An arginine on a loop of bacterial GlcNAc-PI de-N-acetylase is the landmark of the site we study here. Its long, positively charged side chain lies near a patch of small and nonpolar helix residues, so a binder meets both charged and greasy surface. Our binder is a helical minibinder of 76 residues. All structures and binding outcomes here come from computation, and none is measured.

Target sequence: MESNVELFVDWDAPRKILIFLAHPDDPEFFCGASIAYWCARGHEVVYCLFTKGDKGVNGRVIPPETLKQIREEEQRNAASLLGVRRVRFLDYPDGYLLPSLEARRDAVRIIRQERPDVIVTCDPLNYFPGPNRINHPDHRAAGQIVLDAVFPAAGNPLFFPELIANEGLEPHEVKEVWFSLTRQPNVRLDVTAFWEQKITALRAHRSQIEDMADLEARLRARLAPDSTPEHPRYEEYFYRVVW

Starting binder: GDEALEELKEFLREALEELLRENPDEDFTNDEFYAEFLEAFGEFLKDHDADEAHDAYREFMRKYADALIEELVSRR

Folding the sequences together gives this model.
């Protein structure tokens, strides 16, 4: 298979990047090393998550309202370890996110409030991220909601005019959208220097990780193709849309 | 503002000096220096206003980080 997966190094100016995903821990799992990469280079990174992860199970069931509080704190701790400036939450129920007009309006509100140059979300077309794995419906829904919010809505004053009239939220055009968890990558980052920070941030999600040593071993085994035993390399991959 | 940036500059200089002192034979890449700055910034945040610290860090990385690396590496 011939593929044009371009090495991304950096933008020519500082960027504000909004990581817009479904659940606590999704940012760290999908692109945590890239987030550290961007923060370390002086870009501003903020998160918005559609849910507070109230259906997460790790060995036992925790009451949903208690779990929301735990996972919000874990997410803020993980994000801080990567250099993220701010974490925002919407309160859609975990497992039941739909690409509704309500969710799209909320996403447009966040975009107009935060005014990001770049948005990172999940590929809505990836049903099967690997052998014997089904991509969570909320991951796919989040990607669709965000995509539809970016184009045609956020930059067009005719979409959700009540956000302008009632909240003063002027239109905003996002310059790029990057899709994590994609089977059709066109860009890659060399995140070798930041792979351990990704692992450290993932440790903050204690309520969701049953066997941290096993997880760390699996993450360290996800080597880039040109790695050697003496020089392990790590990459993260995205489908990048620029207009 | 300017006070946070000057404090951050000194904090990151000291972090980088310690890194180089503890690893005198190591040839770090620029990305490894940036990773060290990010970890040190995490410690800086614990004792400073978050918004001011983040603004200072962005300015530091834009204007000062590469020059500091070059200065300290050249002194080895």
């Amino acid at each position: 298979m011939e593929s044009n997966v371009e090495l991304f190094v950096d933008w020519d100016a500082p960027r504000k990047i909004l990581i817009f995903l479904a659940h606590p821990d999704d940012p760290e799992f999908f692109c945590g090393a890239s987030i550290a990469y961007w923060c370390a280079r002086g870009h501003e990174v903020v998160y918005c998550l559609f849910t507070k992860g109230d259906k997460g199970v790790n060995g036992r069931v925790i009451p949903p309202e208690t779990l929301k509080q735990i996972r919000e704190e874990e997410q803020r701790n993980a994000a801080s370890l990567l250099g993220v400036r701010r974490v925002r939450f919407l309160d859609y129920p975990d497992g039941y996110l739909l690409p509704s007009l309500e969710a799209r309006r909320d996403a447009v509100r966040i975009i107009r409030q935060e005014r990001p140059d770049v948005i990172v979300t999940c590929d809505p077309l990836n049903y099967f991220p690997g052998p014997n794995r089904i991509n969570h419906p909320d991951h796919r829904a989040a990607g669709q909601i965000v995509l539809d919010a970016v184009f045609p809505a956020a930059g067009n004053p005719l979409f959700f005019p009540e956000l302008i009239a009632n909240e003063g939220l002027e239109p905003h055009e996002v310059k790029e959208v990057w899709f994590s968890l994609t089977r059709q990558p066109n860009v890659r980052l060399d995140v070798t220097a930041f792979w351990e920070q990704k692992i450290t941030a993932l440790r903050a999600h204690r309520s969701q990780i049953e066997d941290m040593a096993d997880l760390e071993a699996r993450l360290r085994a996800r080597l880039a193709p040109d790695s050697t035993p003496e020089h392990p390399r790590y990459e993260e991959y995205f489908y990048r849309v620029v207009w | 503002g300017d006070e946070a940036l000057e404090e951050l500059k000194e904090f990151l200089r000291e972090a980088l000096e310690e890194l180089l002192r503890e690893n005198p034979d190591e040839d770090f890449t620029n990305d490894e220096f940036y990773a060290e700055f990010l970890e040190a910034f995490g410690e800086f945040l614990k004792d400073h206003d978050a918004d001011e610290a983040h603004d200072a860090y962005r300015e530091f990385m834009r204007k000062y980080a590469d020059a500091l690396i070059e200065e300290l590496v050249s002194r080895r």

Binder helix 2 lies against target A36, C39, A40, R41, L82 and F194. Binder helix 3 gathers D51, H54 and D55 around that arginine, target R85, and continues past target G42, E44 and P14. Each mutant carries one or more replacements in the template, meaning the best binder so far, and is judged against it.

## Mutant 1: E43→A

E43, on binder helix 2, has no lasting contact with the target. The verdict on E43→A is a probable improvement in predicted binding, and this mutant becomes the template.

The alanine makes no lasting contact either, so the contacts at this position do not explain the gain. Alanine favors helices, and it may steady this one while removing a charge from an acidic binder.

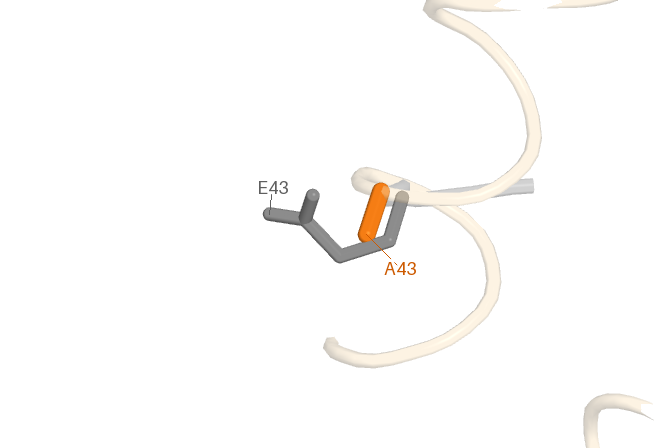
The E43→A replacement, with the old side chain gray and the new one orange; target residues, blue in close-ups, are here too distant to be drawn. Only one of the repeated predictions is pictured each time, with dashes for its possible hydrogen bonds; some don't hold up in repeat predictions, and the text doesn't count them.

## Mutant 2: Y34→W

Binder Y34, on helix 2, rests against target R41. Modeling suggests that Y34→W greatly loosens binding, so the template stays.

The mutant cannot be placed reliably on the target, which leaves no new contacts to read. Perhaps the larger indole ring does not fit where tyrosine lies along the arginine.

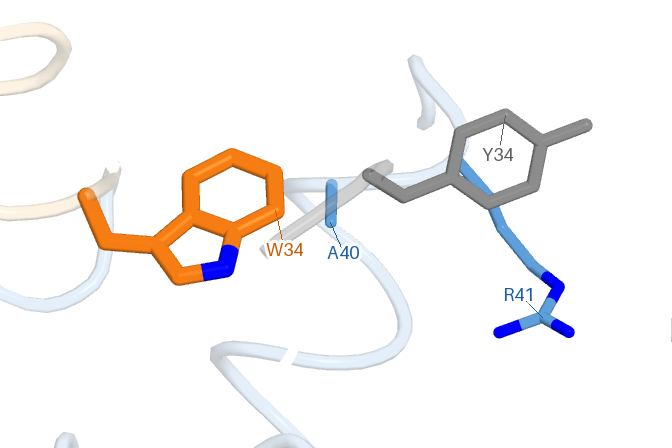
Y34→W laid onto the earlier design's pose, beside target A40 and R41.

## Mutant 3: D51→E

Binder D51, on helix 3, forms a salt bridge with target R85 and also hydrogen bonds to it through its own backbone. D51→E is predicted to make a much looser binder, and it is not kept.

Glutamate preserves the salt bridge but loses the backbone hydrogen bond. The template's hydrogen bond from the backbone of binder A35 to target Q197 also disappears. Since the charge is unchanged, we infer that length matters: an extra methylene may push the binder out of register.

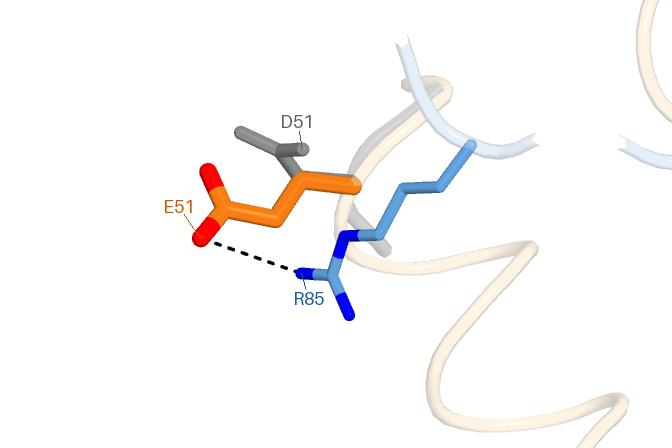
D51→E beside target R85.

## Mutant 4: H54→W

One turn along helix 3, binder H54 lies against target R85. H54→W is a probable impairment, and a large one, so histidine stays.

Tryptophan still meets R85 and also reaches target G83. Elsewhere, however, binder L38 leaves target L82, and the backbone hydrogen bonds from binder A35 to target Q197 and from binder D51 to R85 are lost. The bulky ring seems to gain local contact by shifting both interface helices.

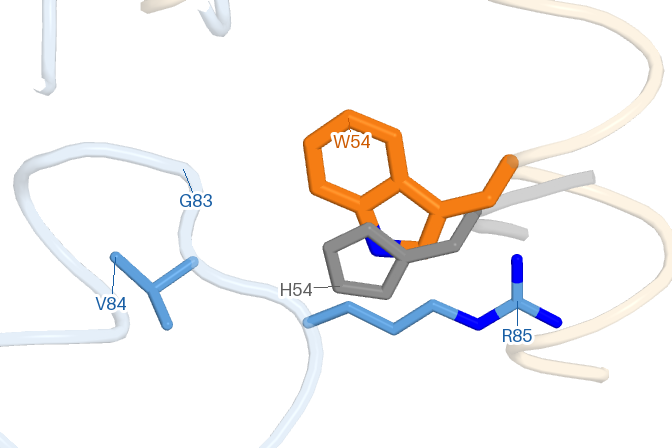
H54→W with target G83, V84 and R85.

## Mutant 5: E32→S

Binder E32, on helix 2, only grazes target A193. The modeled complex suggests that E32→S loosens binding sharply, and the template is unchanged.

Serine has no persistent target contact. Binder D31 also comes away from target F194, and binder A35 loses its hydrogen bond to target Q197. So light an original contact hardly explains the penalty; serine is a poor helix former and may unsettle this stretch of helix 2.

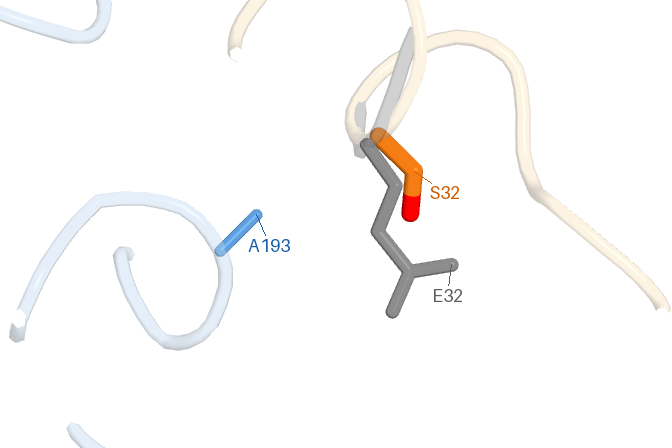
E32→S near target A193.

## Mutant 6: L12→M and E36→F

Neither L12 on binder helix 1 nor E36 on helix 2 is in steady contact with the target. Together, L12→M and E36→F are expected to make a tighter binder, and both pass into the template.

The new side chains also stay off the target. Better packing within the binder is a possible reason, but the contacts give no explanation, and we cannot assign the gain to either replacement alone.

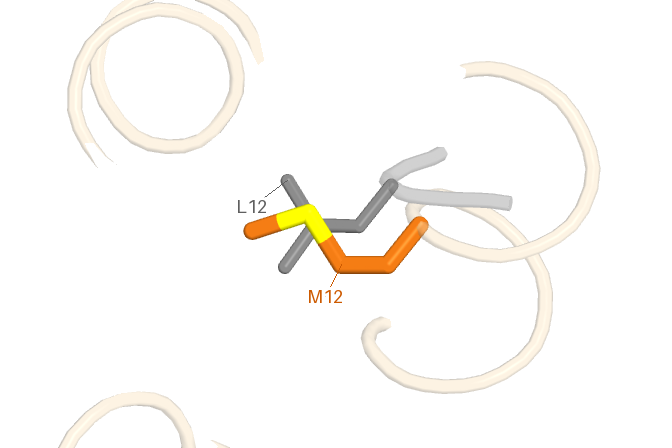
L12→M, with no target residue near enough to be drawn.

## Mutant 7: D51→Q and H54→W

Both positions face target R85 from helix 3, binder D51 with its salt bridge and backbone hydrogen bond, and H54 with its ring. D51→Q with H54→W amounts to a probable large impairment, and neither is kept.

Glutamine hydrogen bonds to R85 but cannot pair with its charge, while tryptophan again covers target G83 and R85. The salt bridges from binder D55 to R85 and from binder R58 to target E44 both break. H54→W is already costly alone, so the share owed to glutamine is unknown.

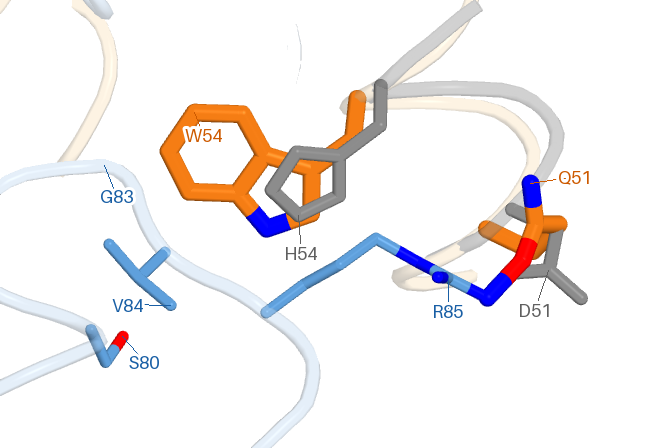
H54→W and D51→Q with target S80, G83, V84 and R85.

## Mutant 8: D51→N and R58→F

Binder D51 pairs with target R85. Further along helix 3, binder R58 lies over target G42 and E44, hydrogen bonding to the G42 backbone and forming a salt bridge with E44, though it sits near the like charge of R85. The model suggests that D51→N with R58→F loosens binding, so the template stands.

Asparagine retains the backbone hydrogen bond to R85. Phenylalanine lies against G42, E44 and R85, and binder Y57 gains a hydrogen bond to the backbone of target C39. Both replaced positions give up their salt bridges, which plausibly outweighs the relief of charge repulsion, although their effects cannot be separated.

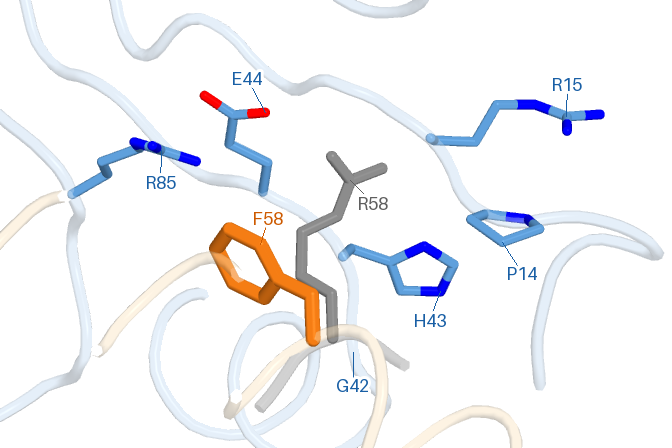
R58→F among target P14, R15, G42, H43, E44 and R85.

## Mutant 9: A50→P

Binder A50, on helix 3, has no regular partner on the target. In the model, A50→P makes the binder neither tighter nor looser, and alanine is retained.

Proline finds no partner either. It usually disrupts helices, but is often tolerated in their first turn, and this position's place near the start of helix 3 may account for the result.

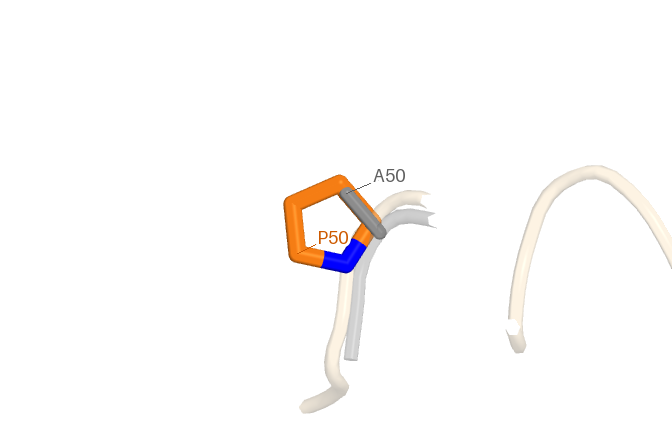
A50→P, with no target residue within drawing distance.

## Mutant 10: E39→K

Binder E39, on helix 2, just brushes target Q197. The charge reversal E39→K is a probable wash and is not carried forward.

Lysine brushes Q197 in the same way, which suggests that charge matters little here. Binder A35 loses its hydrogen bond to Q197 with no evident cost, so that loss alone is unlikely to explain the large penalties in mutants 3, 4 and 5.

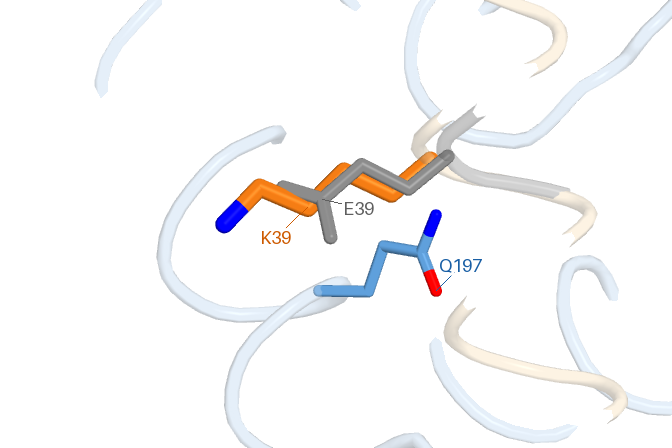
E39→K beside target Q197.

## Mutant 11: L38→E

Binder L38, on helix 2, nestles among target A36, A40 and L82. Modeling suggests that L38→E loosens binding severely, and leucine stays.

No dependable bound arrangement emerges for this mutant. The likely reason is that glutamate would have to shed its water to enter a nonpolar patch, with no opposite charge there to repay the cost.

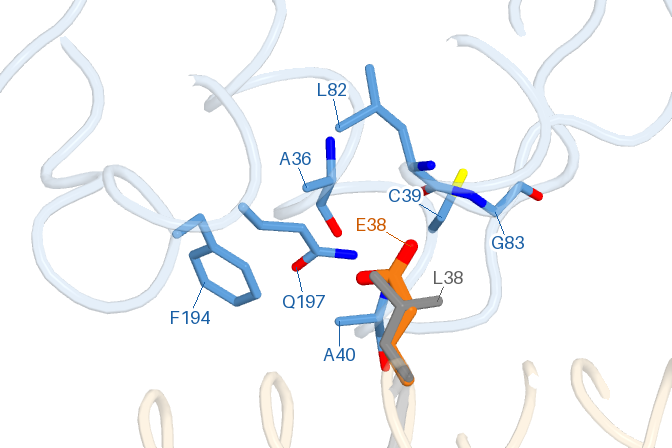
L38→E with target A36, C39, A40, L82, G83, F194 and Q197.

## Mutant 12: E10→R

Binder E10 sits on helix 1, with no sustained target contact. E10→R is predicted to leave binding about as tight as before, and the template does not change.

Arginine does not engage the target either. Binder A35 picks up contact with target A193 while binder R58 slips off target G42, shifts that appear to be minor or to cancel.

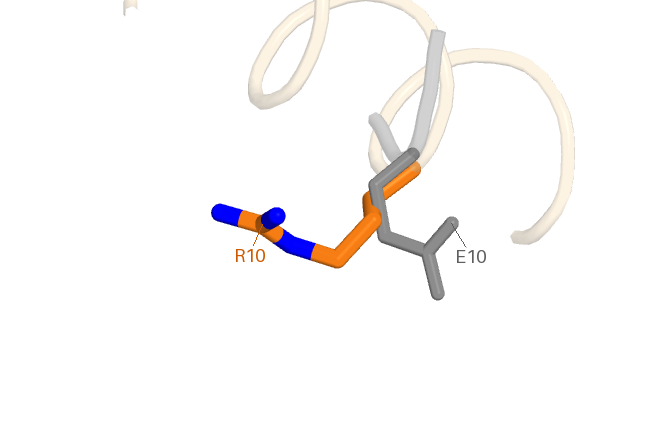
E10→R, with no target residue close enough to appear.

## Mutant 13: A35→Y

Binder A35, on helix 2, sits against target F194, and its backbone hydrogen bonds to target Q197. A35→Y is a probable impairment, so alanine remains.

Tyrosine presses against both F194 and Q197, but the hydrogen bond is gone. A small side chain presumably lets the helix approach closely, and the ring's added contact does not make up for crowding that approach.

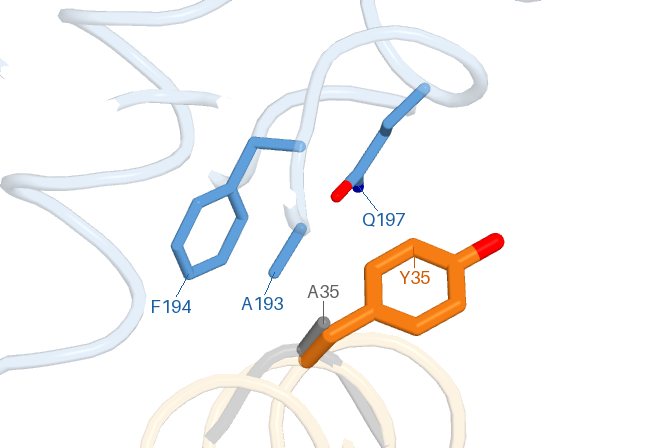
A35→Y with target A193, F194 and Q197.

## Mutant 14: F36→H and E39→Q

On binder helix 2, F36 has no steady target contact and E39 skims target Q197. The modeled complex suggests that F36→H with E39→Q leaves binding essentially unchanged, and neither is adopted.

Neither new residue holds a contact, and the hydrogen bond from binder A35 to Q197 again drops out. Unless the replacements offset each other, position 36 does not seem to need phenylalanine specifically.

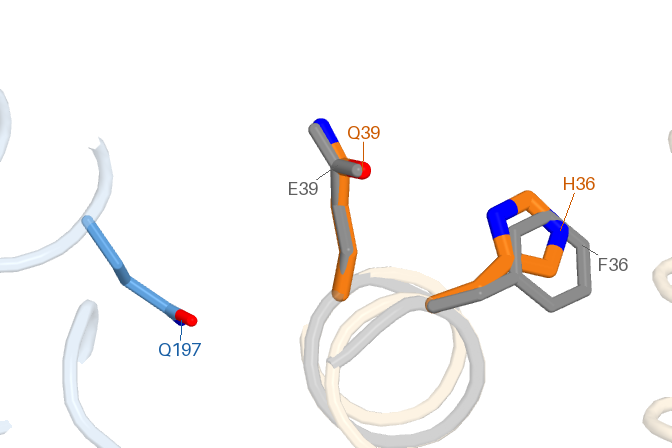
E39→Q and F36→H, with target Q197.

## Mutant 15: Y57→F and M61→K

In the current template, binder Y57 makes only glancing contact with target C39 and A40, while M61, also on helix 3, rests on A40. Y57→F with M61→K is expected to give neither a tighter nor a looser binder, so the template stays.

Phenylalanine settles on A40, lysine stretches across target A40, R41 and G42, and binder R58 loses its packing against G42. Both replacements may be neutral, or one may cancel the other.

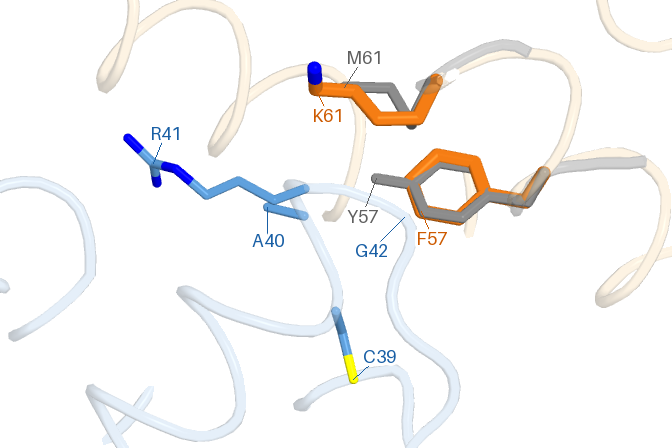
M61→K and Y57→F with target C39, A40, R41 and G42.

## Mutant 16: Y57→F

Here binder Y57, lightly touching target C39 and A40, is replaced alone. Y57→F is a probable improvement, and it enters the template.

Phenylalanine merely grazes C39, so added contact is not the explanation. Removing the hydroxyl may spare the cost of partly burying a polar group. Comparison with mutant 15 suggests that M61→K cancels this gain, perhaps by bringing a positive charge near target R41.

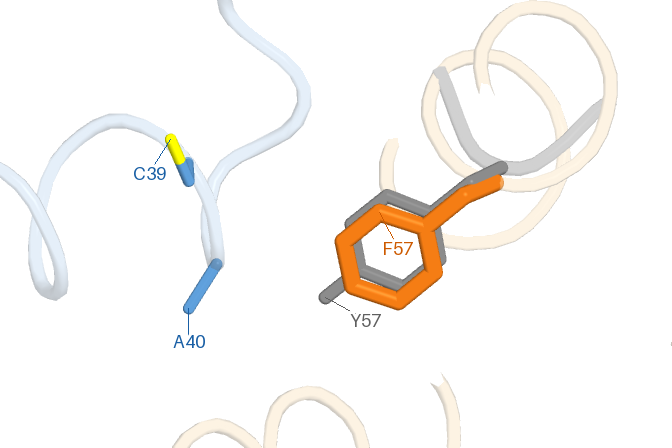
Y57→F beside target C39 and A40.

## The resulting binder

Mutant 16 is the best design overall. It carries L12→M, E36→F, E43→A and Y57→F, and is predicted to bind far better than the starting binder, with a confidently modeled interface. Its replacements all lie off the interface or touch the target only lightly.

Final binder: GDEALEELKEFMREALEELLRENPDEDFTNDEFYAFFLEAFGAFLKDHDADEAHDAFREFMRKYADALIEELVSRR

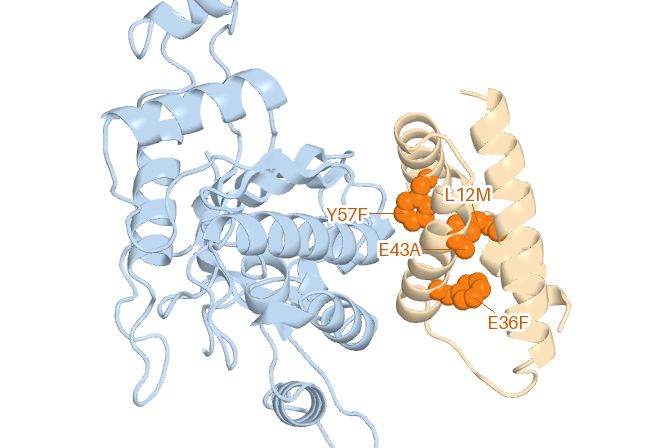
The whole final complex, with the target pale blue, the binder pale orange and the side chains that differ from the start as orange spheres.

## What this target wants

Around target R85, the predictions favor a short acid at binder position 51, a compact ring such as histidine at 54, and the salt bridge from D55. The model extends this charge pairing with binder R58 to target E44, R62 to target D10 and D31 to target R41, although binder positions 31, 55 and 62 are untested.

On helix 2, they favor nonpolar leucine at 38 against target A36, A40 and L82, tyrosine at 34 along target R41, and small alanine at 35 against target F194. On helix 3, phenylalanine is preferred to tyrosine at 57, with methionine apparently better than lysine at 61.

The predictions argue against extra bulk at binder positions 34, 35 and 54, an acid at 38, serine at 32 and a longer acid at 51. Removing the charges at 51 and 58 together also looks costly. They favor preserving this close-fitting core and seeking gains at its margins and in the binder's own helices.